The surface considered here belongs to a zinc-binding domain-containing protein from Sphingomonadales. It takes in a long loop at the amino terminus, several strand residues and a short stretch of helix. The binder is a nanobody, and both chains are numbered sequentially rather than by an antibody convention.

Target sequence: MKQPPFGWIPGRENYMPLRTLFDCALYKVNLRVTCKACDHSRVVDAPGLWWLAERKRWDQDIRTFSRRFYCGECWRKRRFVVRNVKVIQSQEEAEGPLLPGPDKREWKARLSRYRA

Starting nanobody: QVQLQESGGGLVQPGGSLRLSCIASGRTSIIDAMGWFRQVPGKERTFVSGIWLDDDTTYYVNSVKGRFTISRDRAKNTVYLQMNSLKPEDTAVYYCAAENEELREIYWGQGTQVTVSS

Folding the sequences together gives this model.
Amino acid sequence: MKQPPFGWIPGRENYMPLRTLFDCALYKVNLRVTCKACDHSRVVDAPGLWWLAERKRWDQDIRTFSRRFYCGECWRKRRFVVRNVKVIQSQEEAEGPLLPGPDKREWKARLSRYRA
Amino acid sequence: QVQLQESGGGLVQPGGSLRLSCIASGRTSIIDAMGWFRQVPGKERTFVSGIWLDDDTTYYVNSVKGRFTISRDRAKNTVYLQMNSLKPEDTAVYYCAAENEELREIYWGQGTQVTVSS
Repeated sequence: MKQPPFGWIPGRENYMPLRTLFDCALYKVNLRVTCKACDHSRVVDAPGLWWLAERKRWDQDIRTFSRRFYCGECWRKRRFVVRNVKVIQSQEEAEGPLLPGPDKREWKARLSRYRA
Repeated sequence: QVQLQESGGGLVQPGGSLRLSCIASGRTSIIDAMGWFRQVPGKERTFVSGIWLDDDTTYYVNSVKGRFTISRDRAKNTVYLQMNSLKPEDTAVYYCAAENEELREIYWGQGTQVTVSS
């Protein structure tokens, strides 16, 4: 099923396009990462990546963060590090175990800061 | 890089119709999707409708389904929004938008006013 453009999520009429990993956590949206060299594709746990980036104090802009990805398939088969990837929003379930998230208190604090 | 120009807005009575047009120019080859947003003064811009340019798959916010139709002219880099059965709550500035999905960039037009009033 093709995802809606502009980061729009059906049933949520007042959406703006998602720009940050925090937006991914808020709206429970993942990222599909596709290697431009070998076309291998994987859906990653973007809400979990938000919490990791929060703890590491990394830039949470999706474009900037996307430079941290590399193609695991190219590394596994050819031992090349390929970072030329396409990153798009996805409603699909993340592949593999989910990353640790914040507890309820931490989440509430972050949500309150976002709305302020 | 990408420039969008809307047209077709205006004043119309409830139940009336308007057709918005948006012409894309510049580096149009990088555009993956086009669509329409609208904004009421004092509120954020919100999604109305969108279309993927590779296969013409369309999407609509629930409040406009059955009344609005997005379409495009492949030869003219133009997207349209046919708005039927207009209601006062459709009153807004309508913005054409174009998306490069890979870069997560959205390009905006200047907006065109649609006013639905008795």

All structures and changes in binding are computed, and none is measured in the laboratory. Each trial modifies the working design, the best sequence up to that point, and is compared with it.

The first trial makes G35→E + G50→L in the nanobody's CDR1 and CDR2. The starting design cannot be placed reliably on the target, so neither glycine has assignable contacts. The variant shows a loss of predicted affinity. Its placement is also uncertain, leaving the cause unknown, and both glycines stay.

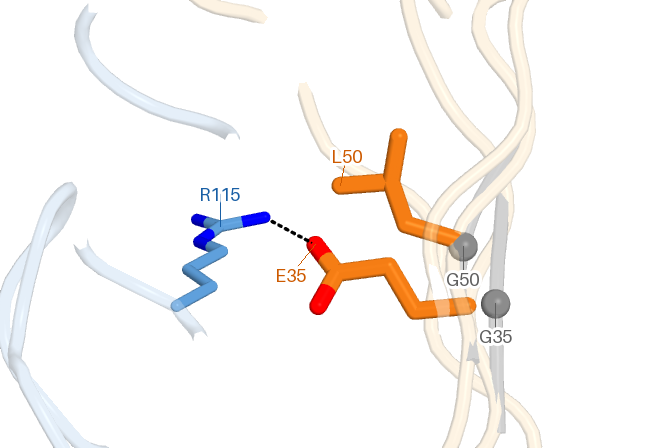
G35→E + G50→L is shown near target R115, with the old binder laid onto the new pose, old side chains in gray, new ones in orange and target residues in blue. Dashes in these pictures mark polar contacts in a single prediction; a bond that most other predictions lack is treated as absent in the text.

G50→M changes the CDR2 glycine alone. There is reason to expect that it makes binding weaker. No dependable contacts account for this, although both variants with a larger residue here fare worse, which may indicate limited room.

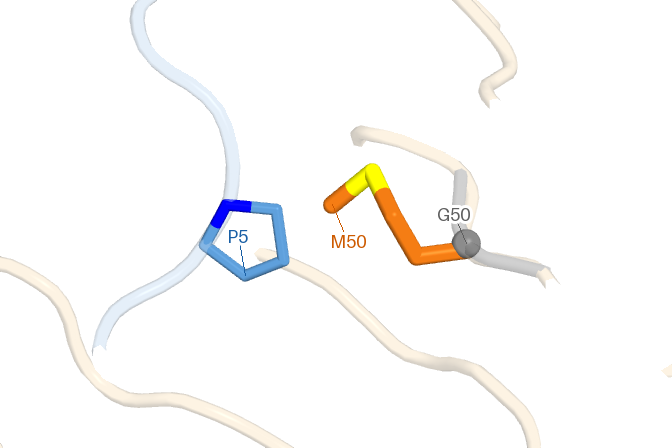
G50→M is shown near target P5, with the old binder laid onto the new pose.

A97→W puts a bulky ring at the base of CDR3, where the alanine has no established partner. In this variant, the binder's modelled hold on the target is weaker. The complex remains too uncertain to say why.

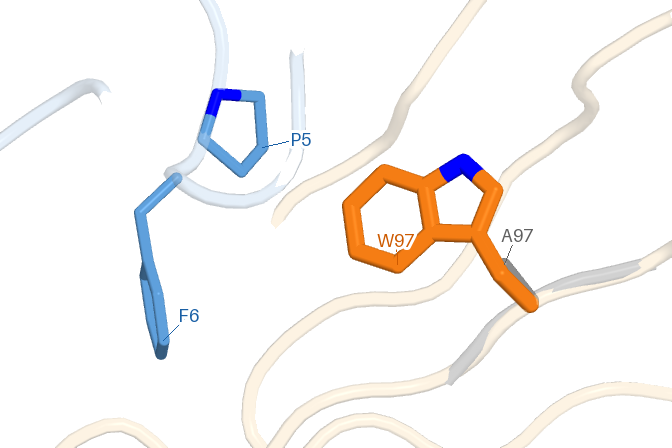
A97→W is shown near target P5 and F6, with the old binder laid onto the new pose.

Y59→L replaces a CDR2 tyrosine whose contacts are likewise undefined. Its predicted consequence is that binding worsens. Leucine lacks both the ring and the hydroxyl, but without a settled arrangement neither can be tied to the result.

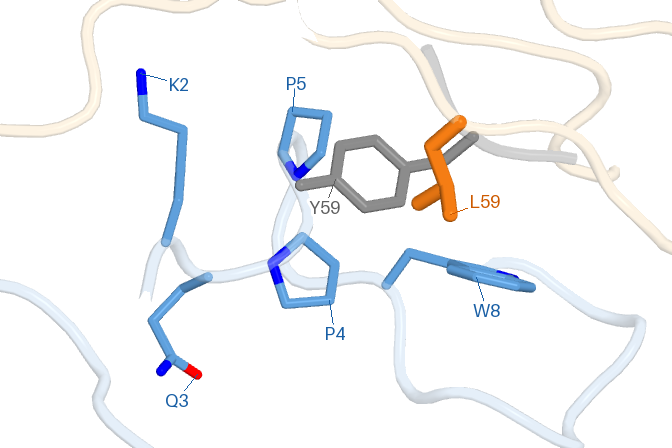
Y59→L is shown with target K2, Q3, P4, P5 and W8.

Y59→H + R104→S alters the same tyrosine and a CDR3 arginine, also without known partners. For this pair, predicted binding is about steady. The nanobody still has no definite position, and the starting sequence remains the working design.

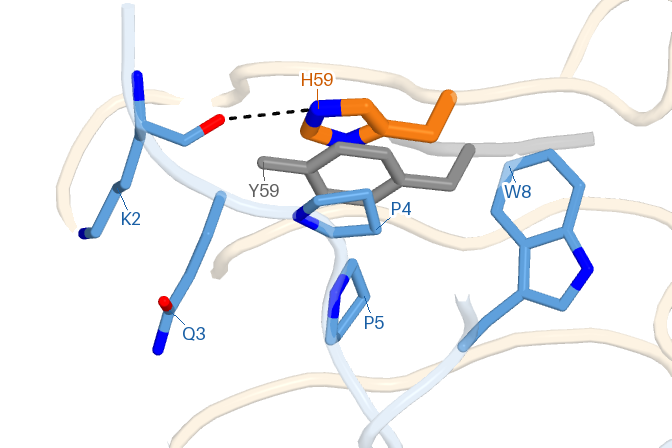
Y59→H is shown with target K2, Q3, P4, P5 and W8.

A97→P + R104→F returns to the CDR3 alanine and arginine. The variant shows a large gain in predicted affinity and becomes the working design. The complex is now well defined: binder P97 rests against target F6, while binder F104 lies among target L18, L31, I62, V87 and I88. This aliphatic patch plausibly suits a phenyl ring far better than a charged arginine, and proline may also restrain the base of the loop. The contributions of the two substitutions cannot be separated.

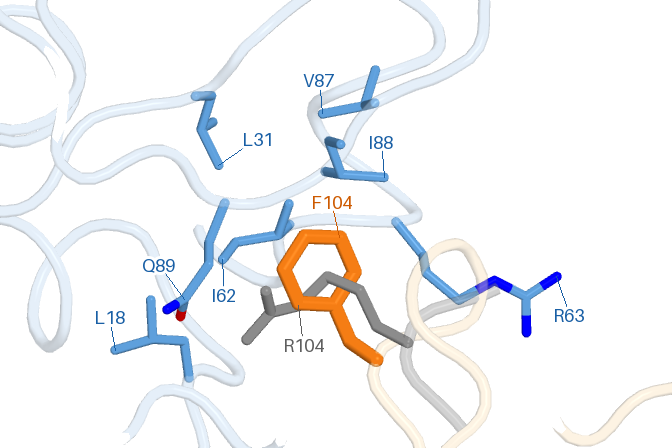
R104→F is shown with target L18, L31, I62, R63, V87, I88 and Q89.

Y59→F + E102→V is made on this new background. Binder Y59 hydrogen-bonds to the backbone of target K2 and lies along Q3, P4 and P5, while E102 in CDR3 forms a salt bridge with target K36 and touches K86. There is reason to expect that the pair makes binding much weaker. The variant can no longer be positioned reliably. Removal of the hydroxyl, the carboxylate or both may be responsible, and neither substitution is kept.

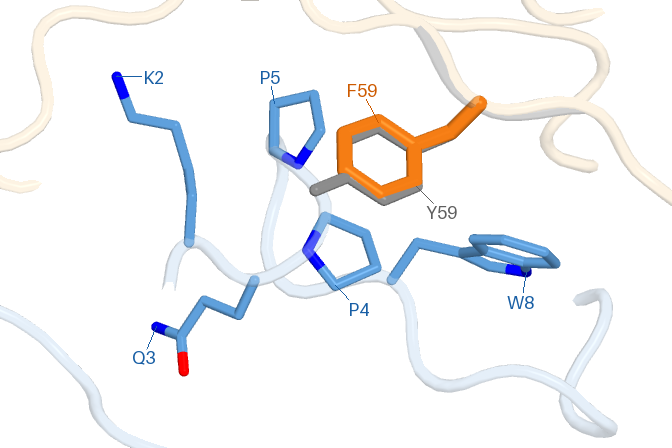
Y59→F is shown with target K2, Q3, P4, P5 and W8, with the variant laid onto the earlier design's pose.

W52→R replaces a CDR2 tryptophan that covers target K2, P4 and P5 and hydrogen-bonds to the backbone of Q3. In this variant, the binder's predicted hold is weaker. Arginine keeps the hydrogen bond and the K2 contact but leaves the prolines. Binder Y59 also loses its bond to target K2, and several framework contacts shift. The likely reason is that a flat indole fits proline rings better than a flexible cation does, particularly beside a lysine.

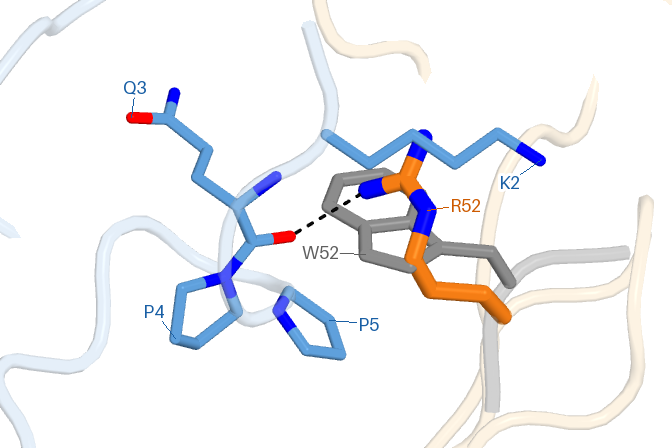
W52→R is shown with target K2, Q3, P4 and P5.

F104→Y adds a hydroxyl to the binder ring seated among target L18, L31, I62, V87 and I88. The computed consequence is that binding worsens. Tyrosine hydrogen-bonds to the backbone of target V87 and Q89 and still touches I62 and V87, but gives up L18, L31 and I88. The new polar bonds apparently do not repay the lost nonpolar packing, and phenylalanine stays.

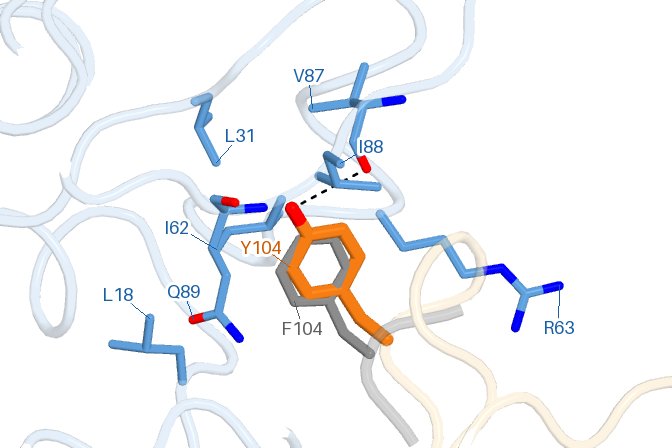
F104→Y is shown with target L18, L31, I62, V87, I88 and Q89.

E99→L + E102→G removes two CDR3 glutamates. Binder E99 lies against target F6 and hydrogen-bonds to its backbone, and binder E102 pairs with target K36. For this variant, predicted binding is far lower. No trustworthy arrangement remains. Lost polar contacts or the added flexibility of glycine could each contribute.

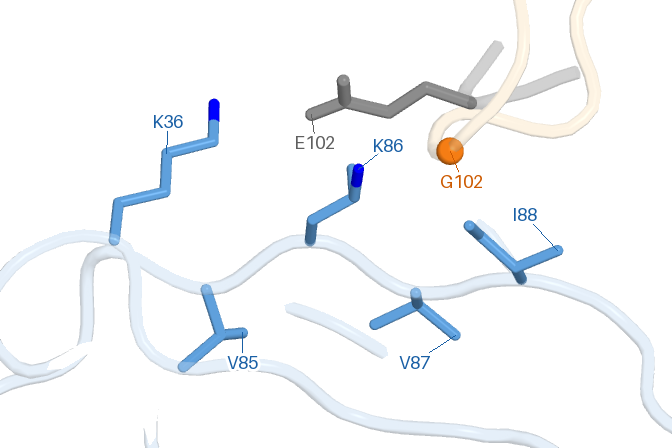
E102→G is shown with target K36, V85, K86, V87 and I88.

D54→E + F104→N lengthens a CDR2 acid that pairs with target K2 and replaces the ring in the aliphatic patch. The variant shows a large loss of predicted affinity, and its contacts cannot be assigned. A small polar amide would be a poor match for that patch, although this trial does not isolate it.

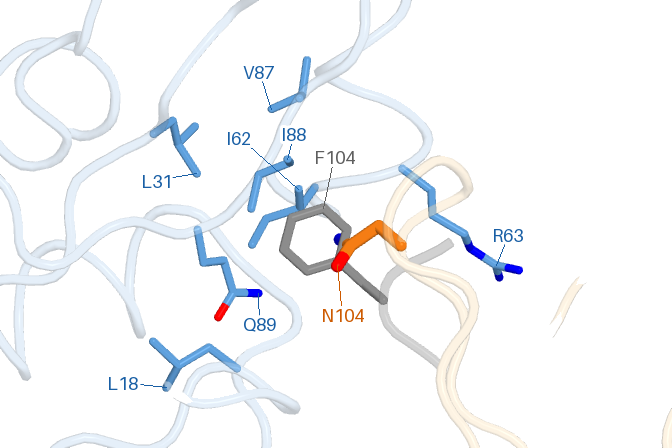
F104→N is shown with target L18, L31, I62, V87, I88 and Q89.

D54→E + E99→M combines the same change beside target K2 with replacement of the glutamate on target F6. There is reason to expect that this makes binding stronger, and both substitutions enter the working design. Binder E54 preserves the salt bridge to target K2, and binder M99 forgoes the backbone hydrogen bond but packs against target P5 as well as F6. Elsewhere, binder E101 gains a salt bridge to target K86, binder E44 meets target N14, and binder D55 loses its pairing with target K2. Methionine plausibly suits the nonpolar rings, though the credit cannot be divided. The tolerance of E54 here also points to N104 as the likelier cause of the preceding loss.

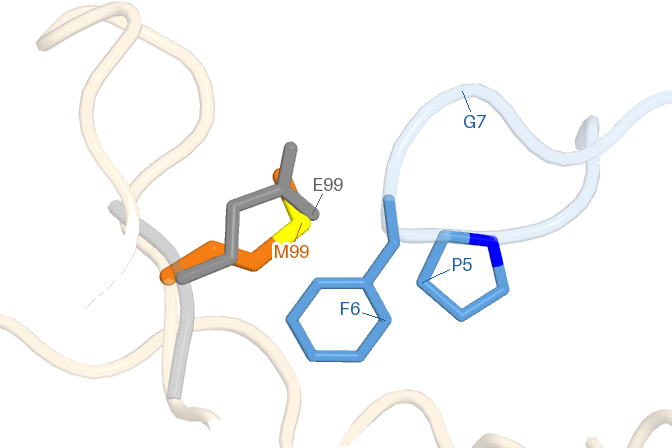
E99→M is shown with target P5, F6 and G7.

W52→S + E54→Q changes the tryptophan lying along target K2 to P5 and the acid paired with K2. In this variant, the binder's modelled hold is much weaker. Neither new residue keeps a consistent contact, binder Y59 loses its bond to target K2, and binder F104 parts from target L18. Removing ring and charge together probably releases the target's amino terminus.

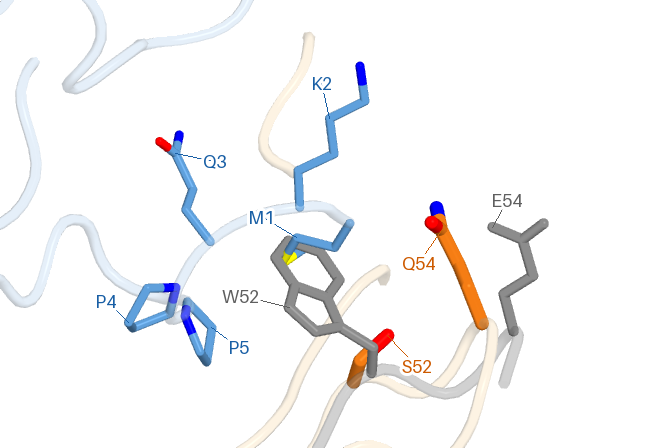
W52→S + E54→Q is shown with target M1, K2, Q3, P4 and P5.

Y59→W + E102→M replaces the tyrosine, which touches target W8 as well as K2 to P5, and the glutamate beside target K36 and K86. The predicted consequence is that binding worsens greatly, and the complex becomes ill defined. Every variant lacking binder E102 fares similarly, which suggests that its salt bridge matters, but each also carries another substitution.

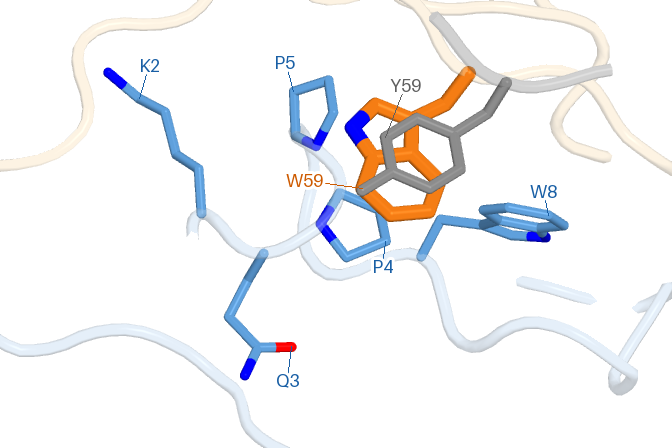
Y59→W is shown with target K2, Q3, P4, P5 and W8.

G35→K + L103→I alters residues in CDR1 and CDR3 that only graze target F6 and R63, respectively. For this pair, computed binding is far lower, and the nanobody has no reliable placement. Such light contacts do not explain the loss. A long charged side chain may not fit at position 35, as would be consistent with the first trial, but the isoleucine could equally be responsible.

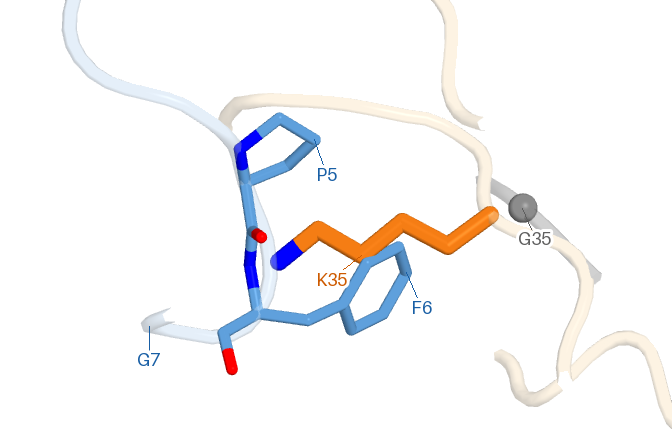
G35→K is shown with target P5, F6 and G7, with the variant laid onto the earlier design's pose.

L103→V changes only the leucine that brushes target R63. The variant shows a large loss of predicted affinity. Valine touches R63 just as lightly and binder E105 gains a salt bridge to it, while binder E44 and I106 lose packing against target N14 and Y15, respectively. These shifts do not readily explain so large an effect. Valine and isoleucine both branch close to the backbone, which may disturb the CDR3 conformation between E102 and F104.

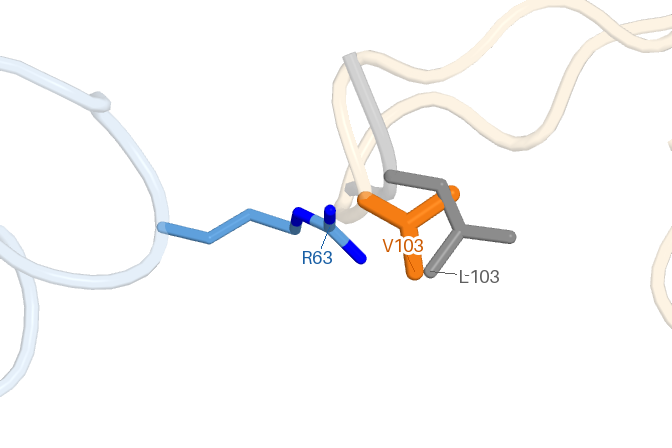
L103→V is shown with target R63.

I106→D replaces a CDR3 isoleucine that lies against target F6 and Y15. There is reason to expect that it makes binding stronger, and it is kept. Aspartate stays in contact with both rings and adds a hydrogen bond to Y15. The gain probably comes from supplying that tyrosine with a polar partner while preserving the packing.

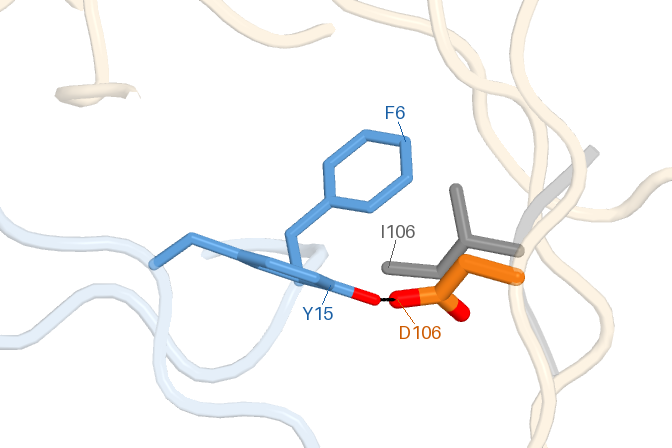
I106→D is shown with target F6 and Y15.

The best design overall therefore carries D54→E + A97→P + E99→M + R104→F + I106→D. It has a confidently modelled interface and is predicted to bind far better than the starting nanobody.

Final sequence: QVQLQESGGGLVQPGGSLRLSCIASGRTSIIDAMGWFRQVPGKERTFVSGIWLEDDTTYYVNSVKGRFTISRDRAKNTVYLQMNSLKPEDTAVYYCPAMNEELFEDYWGQGTQVTVSS

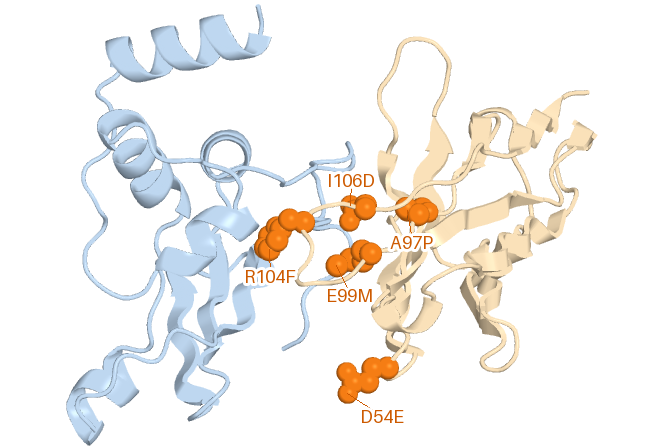
The whole final complex is shown with the target in pale blue, the binder in pale orange and the side chains that differ from the start as orange spheres.

The predictions favor a binder that holds the target's amino-terminal loop and its aliphatic patch together. At the patch, formed by target L18, L31, I62, V87 and I88, they favor phenylalanine at binder position 104, where even an added hydroxyl is costly. Along the loop, they favor binder W52 and Y59 against target P4 and P5, with hydrogen bonds to the neighboring backbone. Binder P97 and M99, each introduced as part of a pair, provide nonpolar contact with target F6. The framework extends this surface, with binder F37, F47, V61 and W108 meeting the target's aromatic residues F6, W8 and Y15, although no trial tests these positions.

Around this core, the predictions favor acidic side chains: binder E54, E101 and E102 opposite target K2, K86 and K36, respectively, and binder D106 beside target Y15. They disfavor polar replacements for binder W52 or F104, branching near the backbone at position 103 and, on less direct evidence, removal of E102 or enlargement of G35 and G50. A new hydrogen bond appears to help where the existing packing survives, as at position 106, but not where packing is surrendered for it, as at position 104.